# Antibody Fv edits against a TfoX N-terminal domain-containing protein

This site on a TfoX N-terminal domain-containing protein mixes methionines and aromatic rings with lysines, aspartates and an arginine, spread over strands and loops. A binder has to cover the greasy surface while leaving each nearby charge either solvated or paired.

Target sequence: MPYTEATIQRIREILQQKGADFYEKAMFGGICFMVDDKMLCACKIDKDTKEDRLMCRLSPQASEEALKQDGITPMDFTGKSMKGYIYVEAAAFASTRDLNHWLQLCLDYNPLAKASKKAK

Starting Fv: VH: EVQLVQSGAEVKKPGSSVKVSCKASGGSLSDYTDSWVRQAPGQGLEWMGVILLFFDVANYAQKFQGRVTITADESTSTAYMELSSLRSEDTAVYYCARGHFEYYLNFLQYWGQGTLVTVSS VL: NFMLTQPHSVSESPGKTVTISCTRSSGSISDDYVQWYQQRPGSAPTTVIYEDNKRPSGVPDRFSGSIDSSSNSASLTISGLKTEDEADYYCQSQKPERFNLVFGGGTKLTVL

Predicted structure:
């Protein structure tokens, strides 16, 4: 499985409780949560730790602050850090309080994020 | 059946620029990379760069750094490669090729038909 | 940076087996996946092997890929050669930390 169903259900419940209008896409080798047709976050099992890892889209300021914490790393795909994209390892979202915090940061940024236009 | 369709052949003068398009038909490839590879007459394949379509993040081969720009319109599954300051040595067939983000750059699954760019005075 | 070296040409008779080598100049061939592309004259390349030894759907099982760490090389093996296999073949690898694709110089396969 490319992700743990329990983790996906935790994310769904928190987003529902926060009143987010989201949908899910199979993307990036896992599940991507979309709000307002923009990526909010994604979840995939990390090949190195064998645990779920969260990819979060945050403001540049929030991501700089997050990177000071243990278990938070920058997303680096093309040999360059992708500003505003971070990885959160499982220990850093193990509690409901911590997962809630990450998802709220994603939701705070989402209205400001650039939208991808739908291909139909 | 997904196909990559590239814009048509071009004849350019030295010092000008060319912009080649690459559009997927038959489905969305939003979680794919789009790489650009050229082939001069009688020569092998030469990688130029790549873009992540969804993230609009590009990386270029050192040889082309400063002359190549790869951009994307993820909503239409279209990528563009622009090569500036053209020289006669840039005469080649230019291919786009796409692979899944999950495979990194290891599997260029779909290839466009190629676009001949001829640079002559 | 590394280079991938292929023989310029190889030839073999229909029904026979041919092996095309791809030797990495520095670093280990095993560190990064190797792909193989077939290009017939006047056509775009197509993938015949990915991730060292996997075949895309529609590629016959007479195409196989392998890695030899001791010679620091990859190989494409085509058994039961058919005249339709006559093409240029390219190996490809990459440096993970830079997203740089590296192509071999290509091998012209002639089926006599």
């Amino acid at each position: 499985m490319p992700y743990t169903e329990a983790t996906i259900q935790r994310i769904r419940e928190i987003l529902q409780q926060k009143g987010a209008d989201f949908y899910e896409k199979a993307m990036f080798g896992g599940i991507c949560f979309m709000v307002d047709d923009k990526m909010l976050c994604a979840c995939k099992i990390d090949k190195d730790t064998k645990e779920d890892r969260l990819m979060c889209r945050l403001s540049p300021q929030a991501s700089e602050e997050a990177l000071k914490q243990d278990g938070i790393t920058p997303m680096d795909f093309t040999g360059k850090s992708m500003k505003g994209y971070i990885y959160v390892e499982a220990a850093a979202f193990a509690s409901t309080r911590d997962l809630n915090h990450w998802l709220q940061l994603c939701l705070d940024y989402n209205p400001l994020a650039k939208a991808s236009k739908k291909a139909k | 059946e997904v196909q990559l369709v590239q814009s048509g052949a071009e004849v350019k003068k030295p010092g000008s620029s060319v912009k080649v398009s690459c559009k997927a038909s038959g489905g969305s490839l939003s979680d794919y990379t789009d790489s650009w590879v050229r082939q001069a007459p009688g020569q092998g394949l030469e990688w130029m760069g790549v873009i992540l379509l969804f993230f609009d993040v590009a990386n270029y081969a050192q040889k082309f750094q400063g002359r190549v720009t790869i951009t994307a319109d993820e909503s239409t599954s279209t990528a563009y490669m622009e090569l500036s300051s053209l020289r006669s040595e840039d005469t080649a067939v230019y291919y786009c090729a796409r692979g899944h983000f999950e495979y990194y750059l290891n599997f260029l699954q779909y290839w466009g038909q190629g676009t001949l760019v001829t640079v002559s005075s | 940076n590394f280079m991938l070296t292929q023989p310029h040409s190889v030839s073999e008779s229909p029904g026979k087996t041919v092996t095309i080598s791809c030797t990495r100049s520095s670093g280990s061939i095993s560190d990064d996946y190797v792909q193989w592309y077939q290009q017939r004259p006047g056509s775009a390349p197509t993938t015949v092997i990915y991730e060292d030894n996997k075949r895309p759907s529609g590629v016959p099982d007479r195409f196989s890929g392998s890695i030899d760490s001791s010679s620091n090389s990859a190989s494409l093996t085509i058994s039961g050669l058919k005249t339709e296999d006559e093409a240029d073949y390219y190996c490809q690898s990459q440096k993970p930390e830079r997203f740089n694709l590296v192509f071999g110089g290509g091998t012209k396969l002639t089926v006599l």

All structures and outcomes here are computed, not measured, with each edit's effect inferred from the predicted interface. Numbering is sequential along each chain. Binder residues carry VH or VL, and residues without a prefix belong to the target.

At the start, VH F54 and VH F55 in CDR-H2 together cover M27, F28, M39, M75, M82 and Y85, while VH T33, VH L52 and VH F101 lie against F77. Each mutant is made from and compared with the parent, the best design so far.

## VH D31W

Computationally, the mutant carrying VH D31W binds less well than the parent. The CDR-H1 aspartate only grazes M27 and F28. With tryptophan, the Fv cannot be placed reliably, so crowding by the large ring is only a possible cause. The edit is dropped.

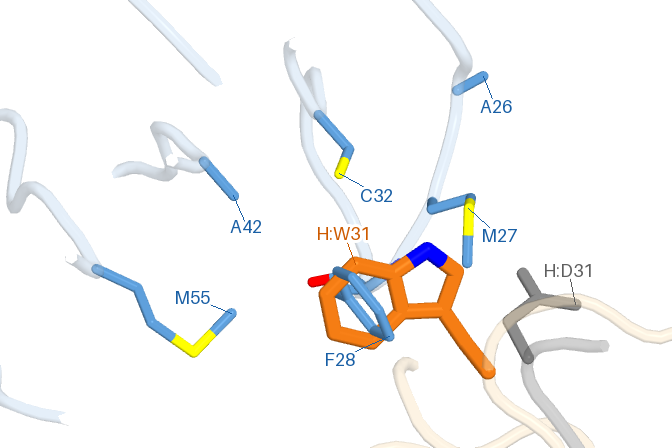
VH D31W laid onto the parent's pose, with the old side chain gray, the new one orange and target residues, including M27 and F28, blue. In every panel, a dashed line is a polar contact in that particular model; the discussion ignores those that don't recur across predictions.

## VH V57I

After VH V57I, predicted affinity is about the same. Both side chains rest against M82 from CDR-H2, and the extra carbon appears to add little. The parent keeps valine.

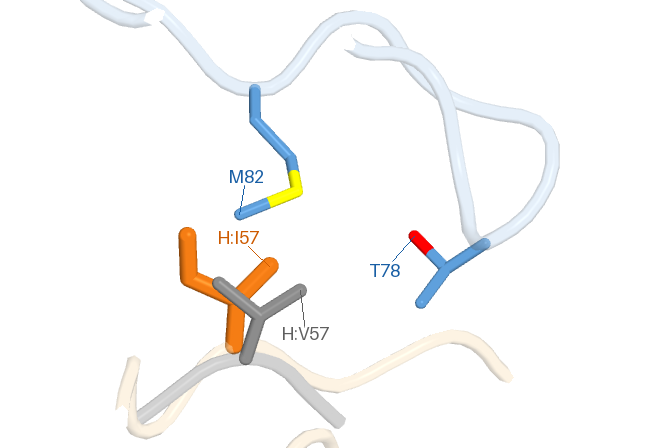
VH V57I with target T78 and M82.

## VL R98T

Of the parent and the VL R98T mutant, the better predicted binder is the parent. This CDR-L3 arginine has no consistent target contact, and the mutant's binding geometry is uncertain, so contacts do not explain the loss. Arginine stays.

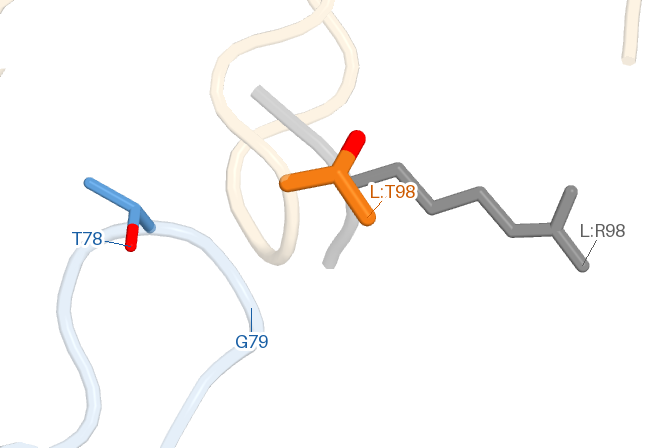
VL R98T laid onto the parent's pose, with target T78 and G79.

## VH N59Y, VL R98D and VL F99V

For predicted binding, combining VH N59Y, VL R98D and VL F99V is harmful. In the parent, VH N59 meets T78, VL F99 brushes F77 and T78, and VL R98 has no regular partner. The mutant has no dependable placement, and no single edit can be blamed. None is kept.

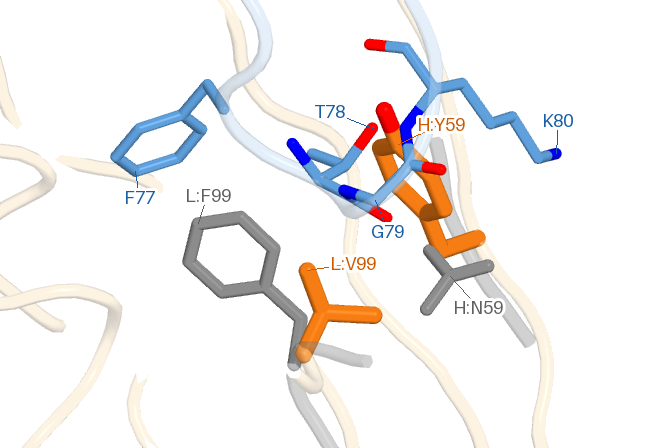
VH N59Y and VL F99V laid onto the parent's pose, with target F77 through K80.

## VH F54I

In the prediction, the mutant carrying VH F54I compares unfavorably with the parent. The CDR-H2 phenylalanine contacts M27, F28 and M39, whereas isoleucine leaves the docking uncertain. A flat ring probably fits among methionines and another ring better than a smaller, branched side chain does. Phenylalanine stays.

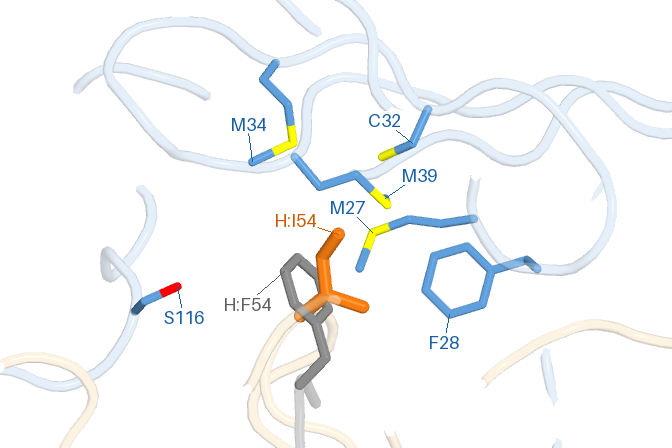
VH F54I with target residues including M27, F28 and M39.

## VH S30R, VH E102K and VL F99L

After VH S30R, VH E102K and VL F99L, predicted affinity is higher, and this mutant becomes the parent.

In CDR-H1, serine only skims M27, while arginine reaches S116 and K117. In CDR-H3, glutamate lies at the fringe of G29 and K44, while lysine rests on A26 and forms a backbone-to-backbone hydrogen bond with G29. In CDR-L3, phenylalanine grazes F77 and T78, while leucine sits against F77 and makes a main-chain hydrogen bond to it.

The Fv also shifts, and VH D56 gains a salt bridge with K114. Closer backbone pairing may underlie the gain, but the three edits cannot be credited separately.

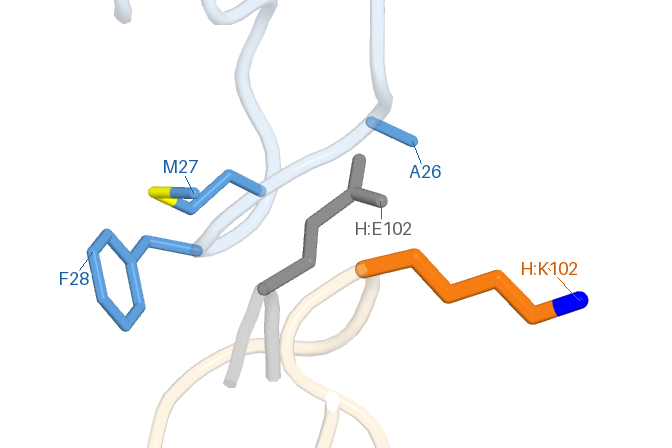
VH E102K with target A26, M27 and F28, the old binder laid onto the new pose.

## VH K102V

Between the parent and the VH K102V mutant, the parent is expected to bind better. Valine gives up the A26 contact and G29 hydrogen bond for a faint touch on C32. The Fv moves, parting VH F54 from S116 and VH L105 from F28, and breaking the bond between VL L99 and F77. A short, β-branched residue may not support this CDR-H3 conformation. Lysine is retained.

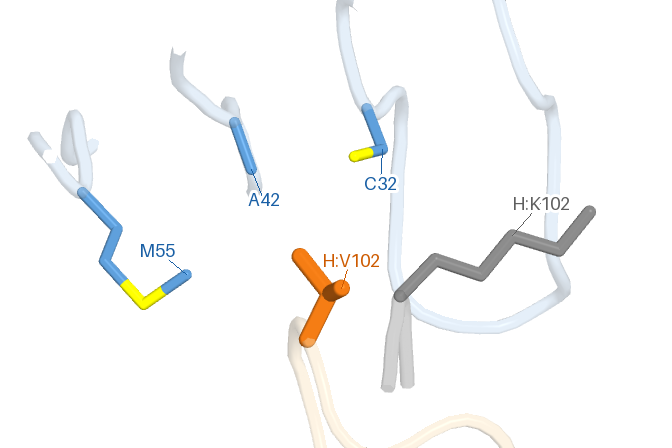
VH K102V with target C32, A42 and M55, the old binder laid onto the new pose.

## VL E97R

For modelled binding, VL E97R is beneficial. The CDR-L3 glutamate makes only glancing contact with D76, F77 and T78. Arginine forms a salt bridge with D46 and lies against R53. Pairing with the acid plausibly outweighs the repulsion from R53, and flat guanidinium groups can stack despite their like charges. Elsewhere, VH F101 gains contact with K25 and VH D56 loses its bridge to K114. The edit is carried forward.

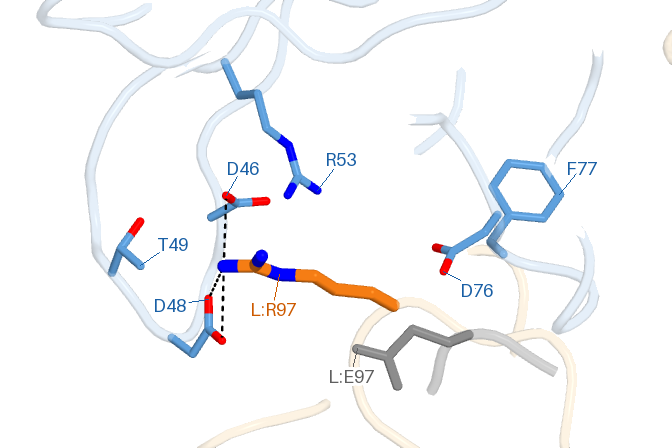
VL E97R with target residues including D46, D48, R53 and D76.

## VL L99Y

Computationally, the mutant carrying VL L99Y binds far less well than the parent. Both residues contact F77 and hydrogen-bond to its backbone, so the local contacts do not explain the drop.

The differences lie in VH. VH F55 loses M39, VH F101 loses K25, VH F54 gains F28, and the G29 bond passes from VH K102 to VH Y103. The larger ring may be accommodated at the expense of these loops. Leucine stays.

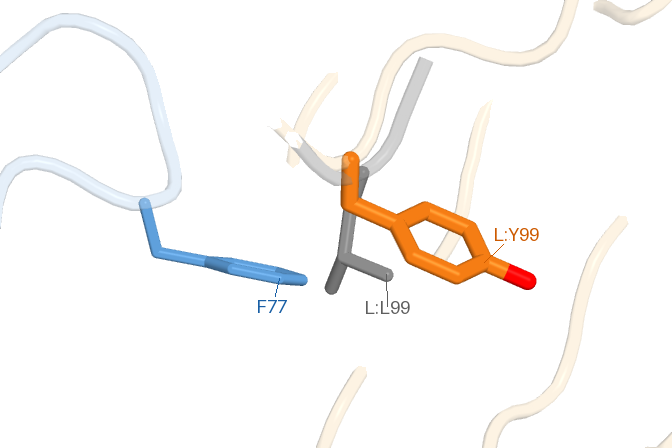
VL L99Y with target F77.

## VH F55M, VH K102S and VL L99I

After VH F55M, VH K102S and VL L99I, predicted affinity is much lower. In the parent, VH F55 nestles among M27, F28, M39, M75, F77, M82 and Y85, of which methionine keeps only F77 and Y85. Serine loses the A26 contact and G29 bond, while isoleucine preserves leucine's interactions with F77.

VH L105 also leaves F28 and F77, and VL S30 loses a backbone hydrogen bond to K47. Poorer coverage of the hydrophobic patch is a likely contributor, though no edit is isolated. All three are dropped.

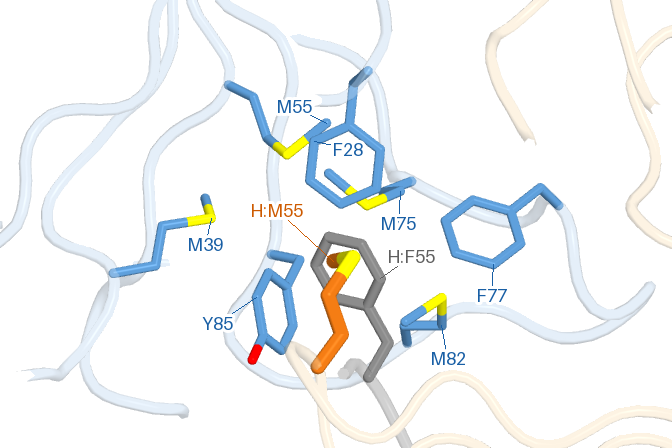
VH F55M with target residues including F28, M39, F77 and Y85.

## VH N59K, VH Y103H and VL D31L

Of the parent and the mutant with VH N59K, VH Y103H and VL D31L, the parent is by far the better predicted binder. Lysine keeps asparagine's T78 contact and adds a hydrogen bond to that residue's backbone. Histidine makes a main-chain bond with G29, which tyrosine only brushes. In CDR-L1, leucine skims K47 and D48 just as aspartate does.

VH D56 regains its K114 bridge, but VH V57 loses M82, VH L105 loses F77 and VL D32 loses its bond to K47. The new polar contacts apparently fail to offset the losses, and the cost cannot be assigned to one edit. The parent stands.

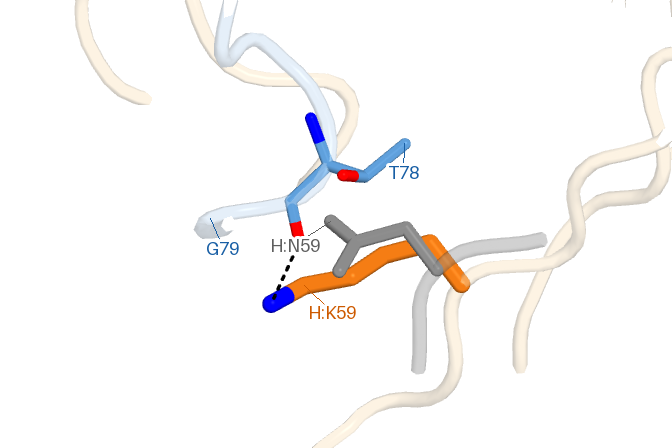
VH N59K with target T78 and G79.

## VL L99V

For predicted binding, VL L99V is harmful. Valine keeps both the packing and the backbone bond with F77, but VH F101 loses K25 and VL D32 loses its bond to K47. Together with the tyrosine result, this suggests that side-chain size and shape here influence how other loops sit. Leucine is retained.

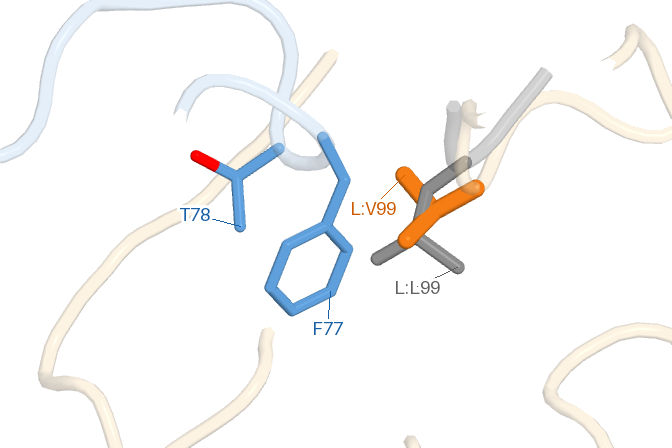
VL L99V with target F77 and T78.

## VH F101L

In the prediction, the mutant carrying VH F101L binds more favorably than the parent. The CDR-H3 phenylalanine lies against K25, M27 and F28, with a backbone-to-backbone hydrogen bond to F28. Leucine keeps only that bond, so the contacts do not account for the gain. A smaller side chain might allow the same pairing with less strain. This mutant becomes the parent.

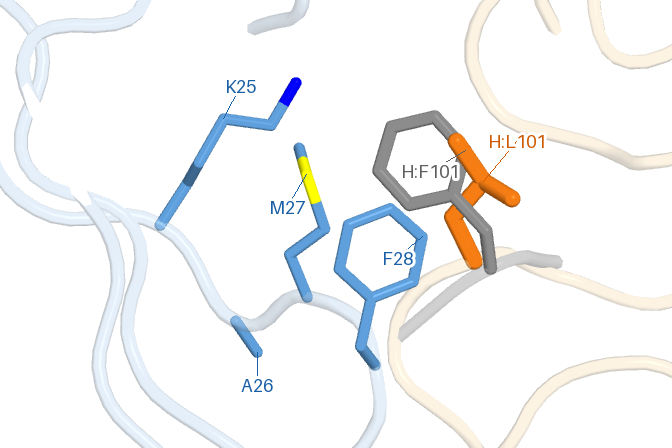
VH F101L with target K25 through F28.

## VH A58T

After VH A58T, computed affinity is essentially unchanged. Alanine and threonine both scarcely reach T78, which suggests that this CDR-H2 position is peripheral. Alanine stays.

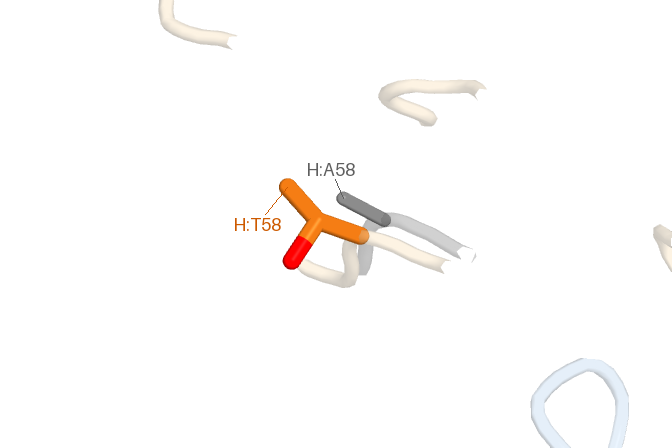
VH A58T, with no target residue close enough to be drawn.

## VH L105V

Between the parent and the VH L105V mutant, the prediction favors the parent. The CDR-H3 leucine touches both F28 and F77, whereas valine has no lasting target contact. It seems too short to reach these rings, and a new contact between VH V57 and T78 does not compensate. The edit is dropped.

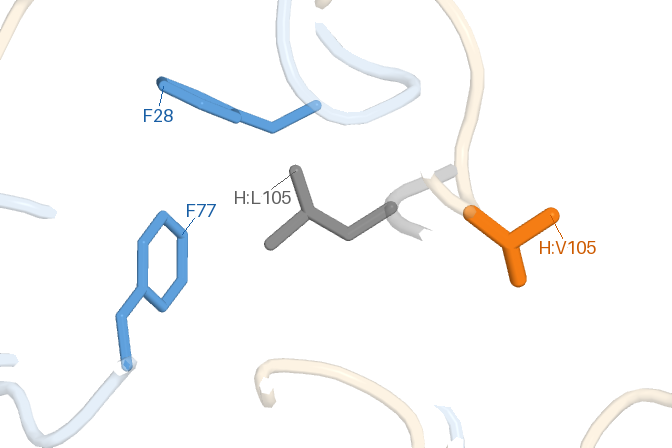
VH L105V with target F28 and F77.

## VL R97N

For modelled binding, VL R97N is detrimental. In this parent, arginine forms salt bridges with D46 and D48 and lies against R53 and Y87. Asparagine offers only a hydrogen bond to R53, and VL D52 loses its salt bridge with K47. Relieving the like-charge contact with R53 appears to be worth less than reaching the acids. Arginine stays.

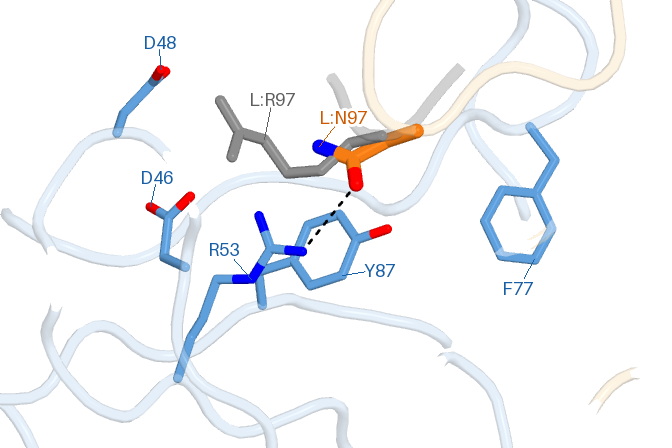
VL R97N with target residues including D46, D48, R53 and Y87.

## VL D32K

Computationally, the mutant carrying VL D32K binds much more weakly than the parent. The CDR-L1 aspartate has a backbone hydrogen bond to K47, which lysine hardly touches. VL R97 also draws away from R53 and Y87, while VH V57 gains T78. A positive charge beside K47 probably repels it and unsettles the neighboring contacts. Aspartate is kept.

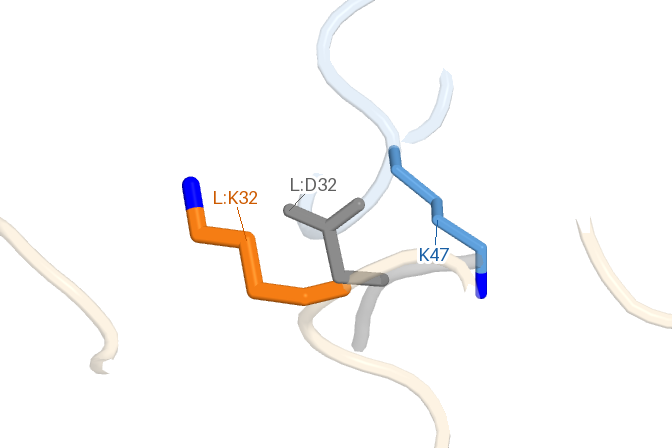
VL D32K with target K47.

## The final design

The best design carries VH S30R, VH F101L, VH E102K, VL E97R and VL F99L. It is predicted to bind far better than the start, with a confidently modelled interface.

Final Fv: VH: EVQLVQSGAEVKKPGSSVKVSCKASGGSLRDYTDSWVRQAPGQGLEWMGVILLFFDVANYAQKFQGRVTITADESTSTAYMELSSLRSEDTAVYYCARGHLKYYLNFLQYWGQGTLVTVSS VL: NFMLTQPHSVSESPGKTVTISCTRSSGSISDDYVQWYQQRPGSAPTTVIYEDNKRPSGVPDRFSGSIDSSSNSASLTISGLKTEDEADYYCQSQKPRRLNLVFGGGTKLTVL

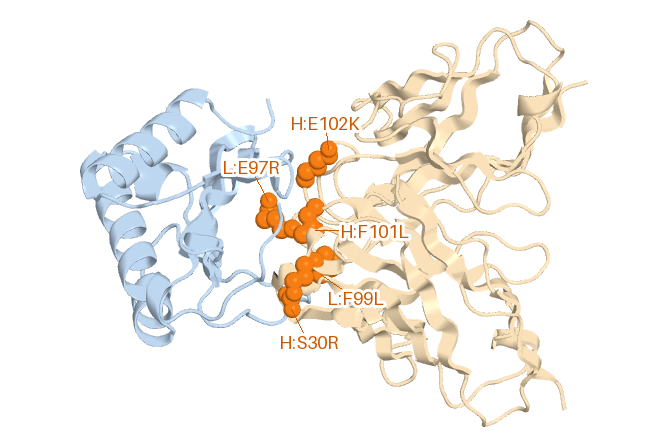
The final complex, with the target pale blue, the binder pale orange and side chains that differ from the start as orange spheres.

## What this target wants from a binder

On the hydrophobic patch, the predictions favor aromatic rings at VH F54 and VH F55, although VH F55 is only varied alongside other edits. They also favor a side chain long enough to reach F28 and F77, as at VH L105.

Backbone hydrogen bonds join VH L101 to F28, VH K102 to G29 and VL L99 to F77. Side chains still matter there. The predictions prefer leucine to phenylalanine at VH 101, lysine to valine at VH 102, and leucine to tyrosine or valine at VL 99.

On the charged surface, they favor complementary partners: VL R97 for D46 and D48, and the acids VL D32 and VL D52 around K47. In the final model, VL R98 also pairs with D76 and VH D31 with K25, which supports keeping those charges.

The predictions argue against shrinking the hydrophobic anchors, putting a bulky ring at VH 31 or VL 99, and placing a positive charge beside K47. The small changes at VH 57 and VH 58 leave expected binding about the same.